User: The target is ribosome-associated translation inhibitor RaiA from a Candidatus Woesearchaeota archaeon.

Target sequence: MTDEVITLGGNIELSGFREVEKINNVVINKIVGNYARKFKDSCSNFEKLHLQLKHIGSENKQVELHAKVTDNGKVFASQVVDRNLYFALDAVLKKIKAEIDK

Starting nanobody, numbered sequentially along the chain: QVQLVESGGGLVQAGGSLRLSCAASRSISDFLGMGWYRQAPGKQRELVADIISSQGTNYADSVKGRFTIARDNAKNTAYLQMNSLKPEDTAVYYCNAKIYEGGVQSLWGQGTQVTVSS

Predicted starting complex, target first:
Amino acid sequence: MTDEVITLGGNIELSGFREVEKINNVVINKIVGNYARKFKDSCSNFEKLHLQLKHIGSENKQVELHAKVTDNGKVFASQVVDRNLYFALDAVLKKIKAEIDK
Amino acid sequence: QVQLVESGGGLVQAGGSLRLSCAASRSISDFLGMGWYRQAPGKQRELVADIISSQGTNYADSVKGRFTIARDNAKNTAYLQMNSLKPEDTAVYYCNAKIYEGGVQSLWGQGTQVTVSS
Repeated sequence: MTDEVITLGGNIELSGFREVEKINNVVINKIVGNYARKFKDSCSNFEKLHLQLKHIGSENKQVELHAKVTDNGKVFASQVVDRNLYFALDAVLKKIKAEIDK
Repeated sequence: QVQLVESGGGLVQAGGSLRLSCAASRSISDFLGMGWYRQAPGKQRELVADIISSQGTNYADSVKGRFTIARDNAKNTAYLQMNSLKPEDTAVYYCNAKIYEGGVQSLWGQGTQVTVSS
């Protein structure tokens, strides 16, 4: 029921973000947008970014964040667990960016 | 550049209360989080309490039920209400803010001394 996919810019999909986007969509979109620009600059053909958010741990105080970027048919994926969603967003996308830049 | 200014520290007897304030030099409405850390002599800096945007409040086990964190966006200020103070709460208390400017950045205040006498 909260697994709706939010689409940004036509090729960015956020799964599990519905409740946090209601509260703080400006900050989330700013971080995601910053990395989407970096992927567009670095990738041969930036096809898709998919982010999946899960709340885990005691009292759902931790987040598990999975990211996939498709670049010209090649898939880069990473995941992070952190108490702070915004650290997790920055960290997981930074890991993918580093893999793309190899 | 964003600055954080702490106030409200001091000397207090065990069982007493203090309220710490952390005023930001600009709007805090888009901050990723704000919180308080403390460092006692000979110890590592530890999280006391924080508010993470869209995730709520969190407290160290040692202060649960005694300390309360709050934000007042209209005053660009975070507060730490510290009740039932104990000598082991003696430390320098630091305000921390997380912001997004070209990446996630951590900002620290200069710290305020809290001393709890027995």

All structures and binding outcomes here come from computational prediction, and none is measured in an assay.

What does Ser53→Ala do in the binder's CDR2?

Model: The swap is predicted to be tolerated, with no real gain, so the starting design stays. Alanine gives up serine's hydrogen bond to target Asn24 but keeps the backbone hydrogen bond and packing with Tyr86. The hydroxyl appears dispensable.

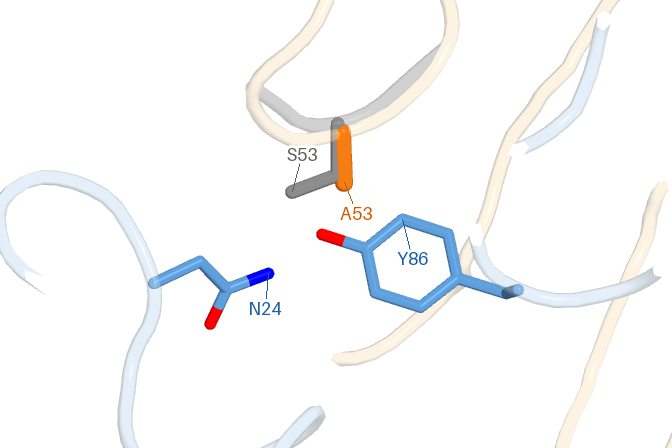
Ser53→Ala near Asn24 and Tyr86, with the old side chain gray, the new one orange and target residues blue. Dashes in these pictures mark polar contacts in a single prediction; the discussion ignores those that don't recur across predictions.

User: What about Ser53→Pro?

Model: Predicted binding is far stronger, making this the best design so far. Like alanine, proline loses target Asn24 and holds Tyr86. Elsewhere, binder Leu32 gains a backbone hydrogen bond to Asn84 and contact with Phe87, while binder Gln55 meets Asn84. Proline's ring may fix CDR2 in a favorable shape, which alanine cannot do.

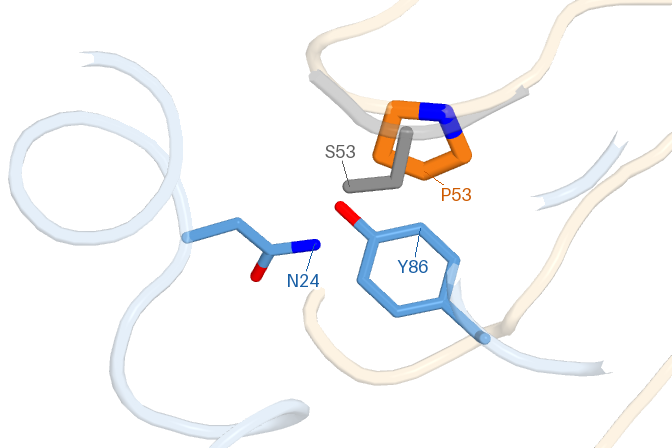
Ser53→Pro beside target Asn24 and Tyr86.

User: With Pro53 in place, how does Gly103→Tyr in CDR3 fare?

Model: It is predicted to bind worse and is dropped. Neither residue touches the target consistently, so contacts don't explain this. The loop may need glycine's flexibility.

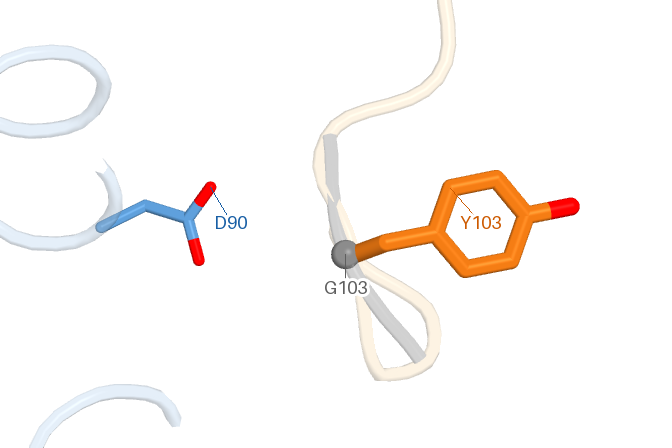
Gly103→Tyr with target Asp90.

User: And Phe31→Asp in CDR1?

Model: Predicted affinity is about the same, so Phe31 stays. Phenylalanine only grazes target Val27, and aspartate only grazes Asn24. Other changes may cancel out: binder Lys64 gains a salt bridge to target Glu59, for example, while binder Tyr100 loses its hydrogen bond to Asp90.

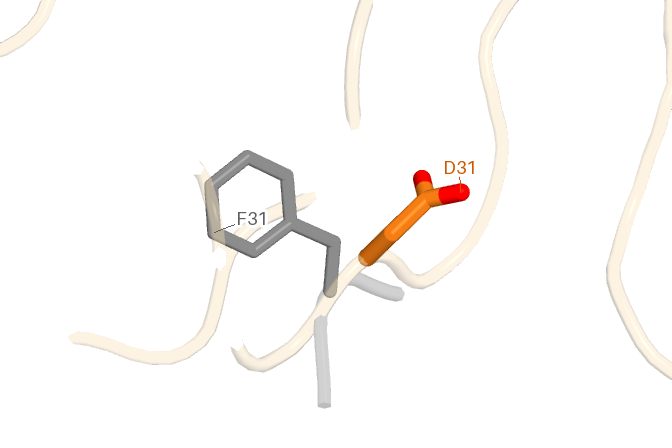
Phe31→Asp, with no target residue close enough to draw.

User: What happens with Asn58→Tyr in CDR2?

Model: This is predicted to be advantageous and is carried forward. Asparagine rests against target Arg83, whereas tyrosine reaches Lys61 too. An aromatic ring plausibly suits these long, positively charged side chains. Binder Leu47, Asp50 and Gly56 also gain contacts with Arg83, although binder Asp30 loses its salt bridge to Lys30.

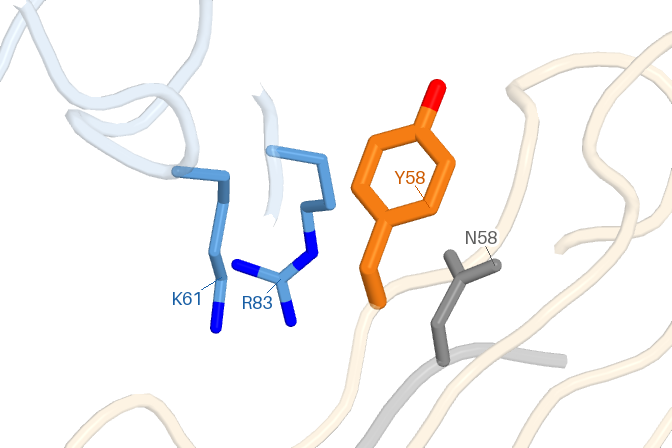
Asn58→Tyr beside target Lys61 and Arg83.

User: Next is Ser54→Gly/Val104→Pro/Gln105→Glu, spanning CDR2 and CDR3.

Model: Predicted binding is essentially unchanged, and the swaps are not kept. Gly54 gives up serine's hydrogen bond to target Tyr86 and most of its contact with Ile23. Pro104 keeps Phe87 and Asp90 but loses Ile31 and Tyr86, while Glu105 just brushes Phe87. Binder Gln55 gains a hydrogen bond to the Asn60 backbone and contact with Val63, perhaps offsetting the losses.

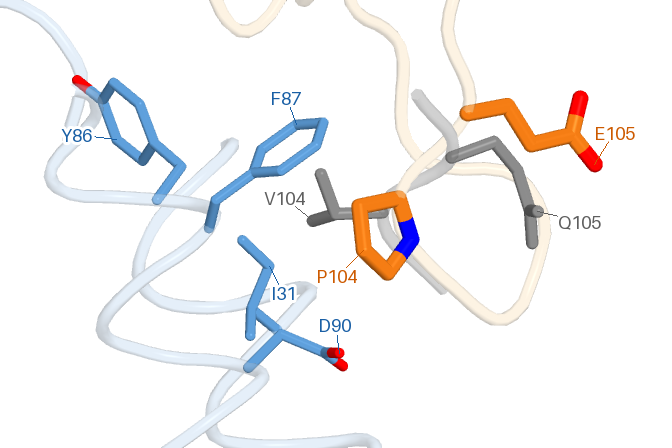
Val104→Pro/Gln105→Glu with target Ile31, Tyr86, Phe87 and Asp90.

User: How about Leu32→Phe/Tyr58→Gln/Ser106→Asp, with a swap in each CDR?

Model: The design is predicted to bind far worse and is set aside. Phe32 touches target Val27, Asn84, Tyr86 and Phe87 but lacks leucine's backbone hydrogen bond to Asn84. Gln58 hydrogen-bonds to Arg83 but no longer reaches Lys61, and the Arg83 contacts gained with tyrosine disappear. Asp106 makes no lasting contact. Crowding at 32 or losing the ring at 58 could be responsible, but this round cannot separate them.

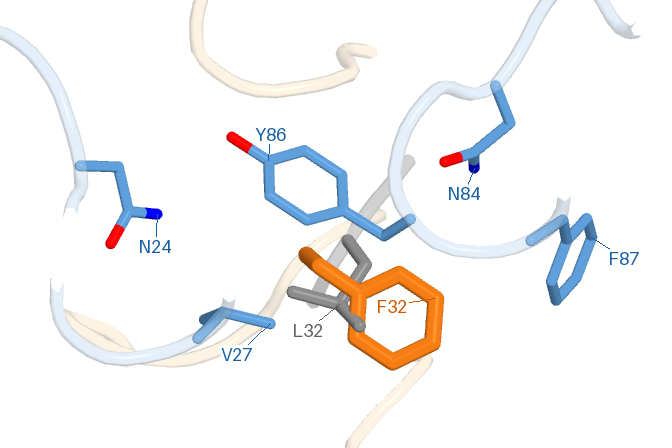
Leu32→Phe among target Asn24, Val27, Asn84, Tyr86 and Phe87.

User: What does Ser54→Ile do?

Model: It is expected to make little difference, so Ser54 remains. Isoleucine trades the hydrogen bond to target Tyr86 for nonpolar contact with Val20, Ile23, Leu85 and Tyr86. However, binder Ile52, Pro53 and Val104 lose contacts with Tyr86, so filling this patch seems to cost as much as it brings.

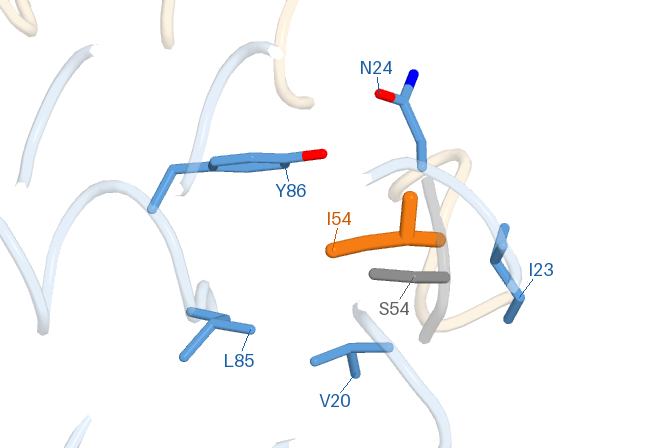
Ser54→Ile with target Val20, Ile23, Asn24, Leu85 and Tyr86.

User: And Leu32→Val?

Model: Predicted affinity is lower, and the swap is not adopted. Valine keeps leucine's contacts with target Val27 and Tyr86, plus the backbone hydrogen bond to Asn84. The losses lie in CDR2, where Asp50 and Gly56 give up contacts with target Arg83 and Tyr58 leaves Lys61. The shorter side chain may shift how the binder sits.

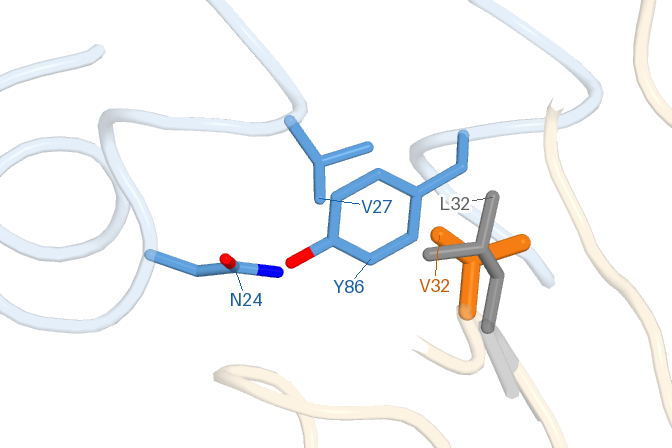
Leu32→Val near target Asn24, Val27 and Tyr86.

User: What comes of Leu32→Thr/Ile52→Thr/Thr57→Pro?

Model: The set is predicted to be very damaging and is discarded. Thr32 loses target Val27. Binder Ile52 lies against Arg83, Asn84 and Tyr86, but threonine there hardly reaches Asn84. Pro57 preserves the backbone hydrogen bond to Lys61. Making two nonpolar contact residues smaller and more polar is a likely cause, though no swap is isolated.

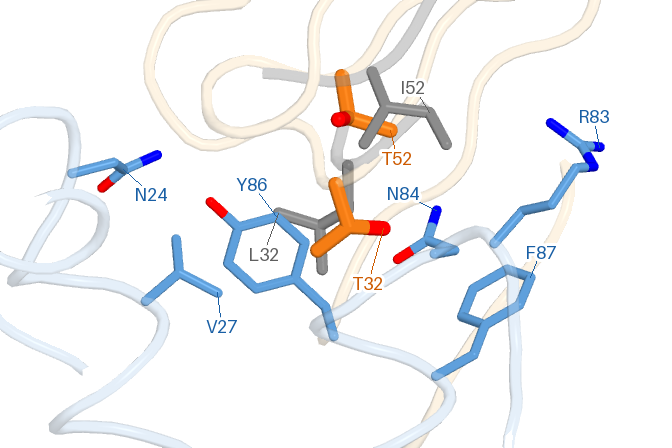
Leu32→Thr/Ile52→Thr with target Asn24, Val27, Arg83, Asn84, Tyr86 and Phe87.

User: How does Val104→Pro do alone?

Model: It is expected to hurt, so Val104 stays. Proline again holds target Phe87 and Asp90 while giving up Ile31 and Tyr86. Binder Lys98 gains Asn84, but binder Leu47 loses Arg83 and Ile52 loses Tyr86. In this setting, the reduced nonpolar contact seems to go uncompensated.

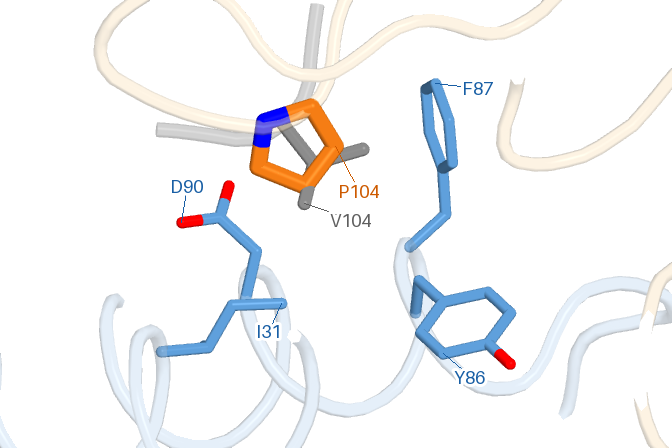
Val104→Pro beside target Ile31, Tyr86, Phe87 and Asp90.

User: What about Leu32→Asp?

Model: Predicted binding is much weaker, and Leu32 is retained. No reliable bound arrangement emerges, so there are no new contacts to read. Leucine sits against target Val27 and Tyr86, where burying a negative charge is probably costly.

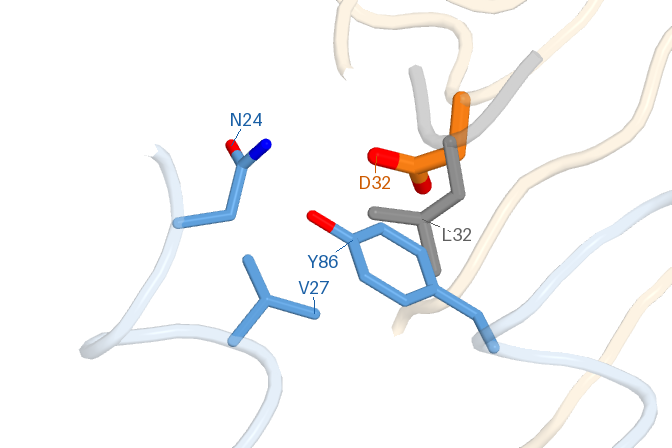
Leu32→Asp near target Asn24, Val27 and Tyr86.

User: And Leu32→Val/Ser54→Gly/Val104→Pro together?

Model: This combination is predicted to bind better and becomes the best design so far. Val32 keeps leucine's contacts, Gly54 only skims the target around Ile23, and Pro104 holds Phe87 and Asp90. Binder Gln55 gains the Asn60 backbone and Val63, and binder Lys98 gains Asn84, while binder Gly56 and Thr57 lose backbone hydrogen bonds.

Val32 and Pro104 are each predicted to hurt alone, and Gly54 with Pro104 brings no gain alongside Glu105. The swaps therefore seem to depend on their context, perhaps letting the loops settle differently together.

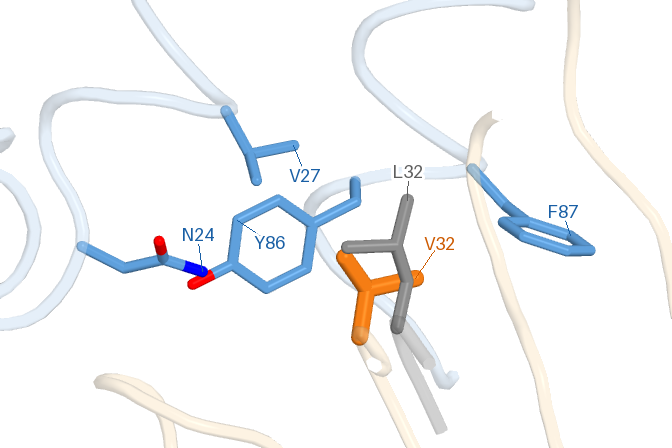
Leu32→Val with target Asn24, Val27, Tyr86 and Phe87.

User: From that design, what does Gly33→Arg/Gly56→Ile/Ser106→Asp do?

Model: Predicted affinity is far lower, with no dependable binding pose, so the swaps are dropped. Binder Gly33 lies close to target Asn84, and Gly56 close to Asn60 and Arg83, while Ser106 has no stable contact. Bulky replacements for the glycines may clash or distort the loops, but the blame cannot be assigned to one swap.

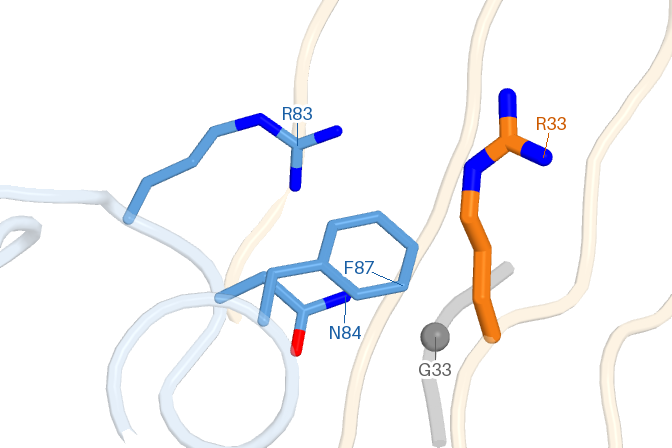
Gly33→Arg near target Arg83, Asn84 and Phe87.

User: How does Tyr100→Val in CDR3 fare?

Model: It is predicted to bind worse, so Tyr100 stays. Valine still meets target Ile31 and Asp90 and adds Tyr86 and Phe87, but it cannot make tyrosine's hydrogen bond to Asp90. Binder Gln55 also loses Asn60 and Val63, and Tyr58 loses Arg83. Tyrosine's reach and hydroxyl may help position the whole binder.

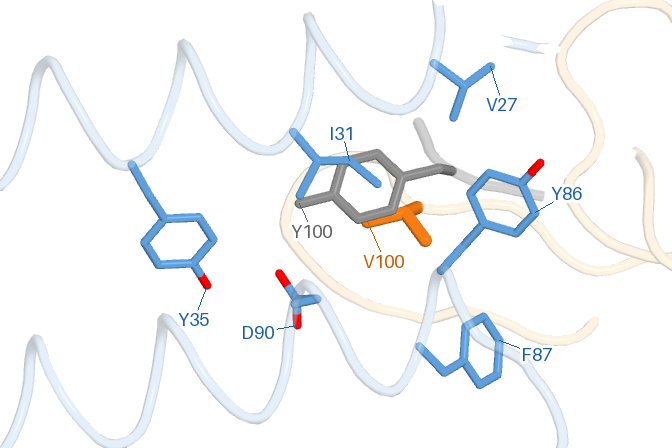
Tyr100→Val among target Val27, Ile31, Tyr35, Tyr86, Phe87 and Asp90.

User: What about Tyr58→Phe?

Model: The swap is predicted to be tolerated but offers no advantage, so it is not kept. Phenylalanine lies against target Lys61 and Arg83 just as tyrosine does, suggesting that the ring matters here rather than the hydroxyl.

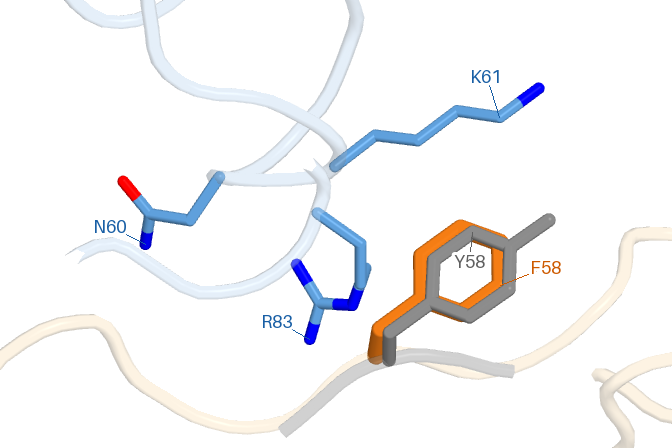
Tyr58→Phe with target Asn60, Lys61 and Arg83.

User: And Ser106→Asn in CDR3?

Model: Predicted binding stays about level, and Ser106 remains. Serine makes no consistent contact and asparagine only brushes target Phe87, as fits a position at the edge of the interface.

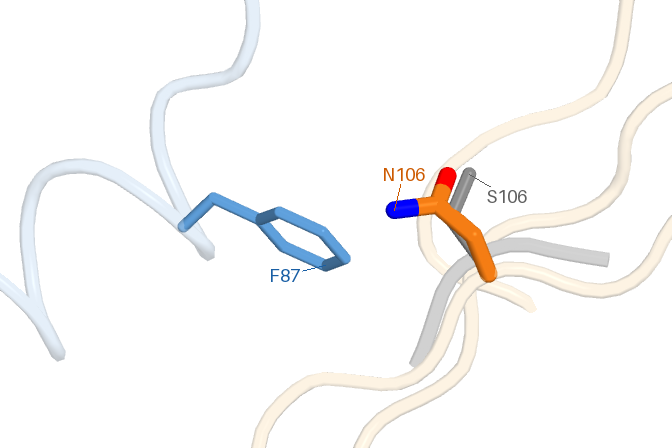
Ser106→Asn near target Phe87.

User: What does Thr57→Leu do in CDR2?

Model: It is expected to be neutral and is not carried forward. Threonine now only grazes target Asn60, and leucine only grazes Glu59, so the added nonpolar bulk has little to rest on.

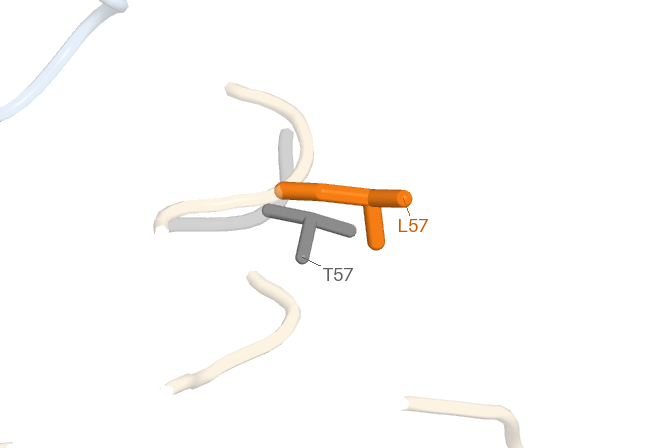
Thr57→Leu, with no target residue near enough to show.

User: Which design is best overall, and what does this target want from a binder?

Model: The best carries Leu32→Val/Ser53→Pro/Ser54→Gly/Asn58→Tyr/Val104→Pro. It is predicted to bind far better than the start, with a confidently modelled interface.

Final sequence: QVQLVESGGGLVQAGGSLRLSCAASRSISDFVGMGWYRQAPGKQRELVADIIPGQGTYYADSVKGRFTIARDNAKNTAYLQMNSLKPEDTAVYYCNAKIYEGGPQSLWGQGTQVTVSS

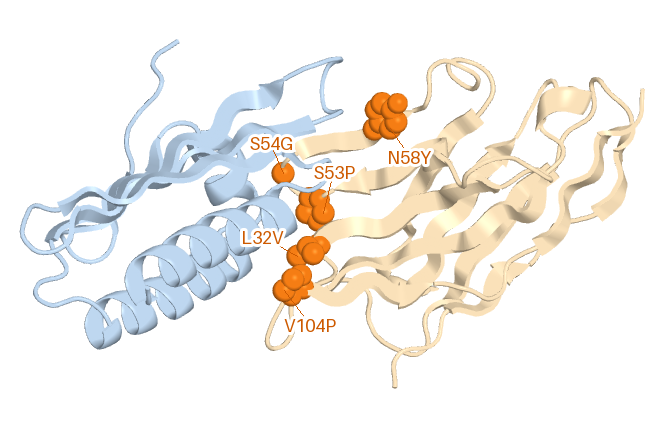
The whole final complex, with the target pale blue, the binder pale orange and side chains that differ from the start as orange spheres.

The predictions favor a binder centered on the target's stretch from Arg83 to Phe87. In CDR2, they favor proline at 53 beside Tyr86 and an aromatic ring at 58 against Lys61 and Arg83. Binder Asp50 forms a salt bridge with Arg83, Leu47 and Ile52 add nonpolar contact, and Gln55 hydrogen-bonds to the target backbone, though none of these four is tested alone.

Binder position 32 suits an aliphatic side chain against Val27 and Tyr86. In CDR3, tyrosine at 100 is favored for reaching Ile31 and hydrogen-bonding to Asp90, while Lys98 and Pro104 cover Phe87. Val32 and Pro104 are favored only as a set with Gly54.

The predictions argue against a negative charge at 32, valine at 100 and tyrosine at 103. Less certainly, since these swaps come in groups, they disfavor threonine at 32 and 52 and bulk at 33 and 56. The single swaps at peripheral positions 31, 57 and 106 offer no predicted gain.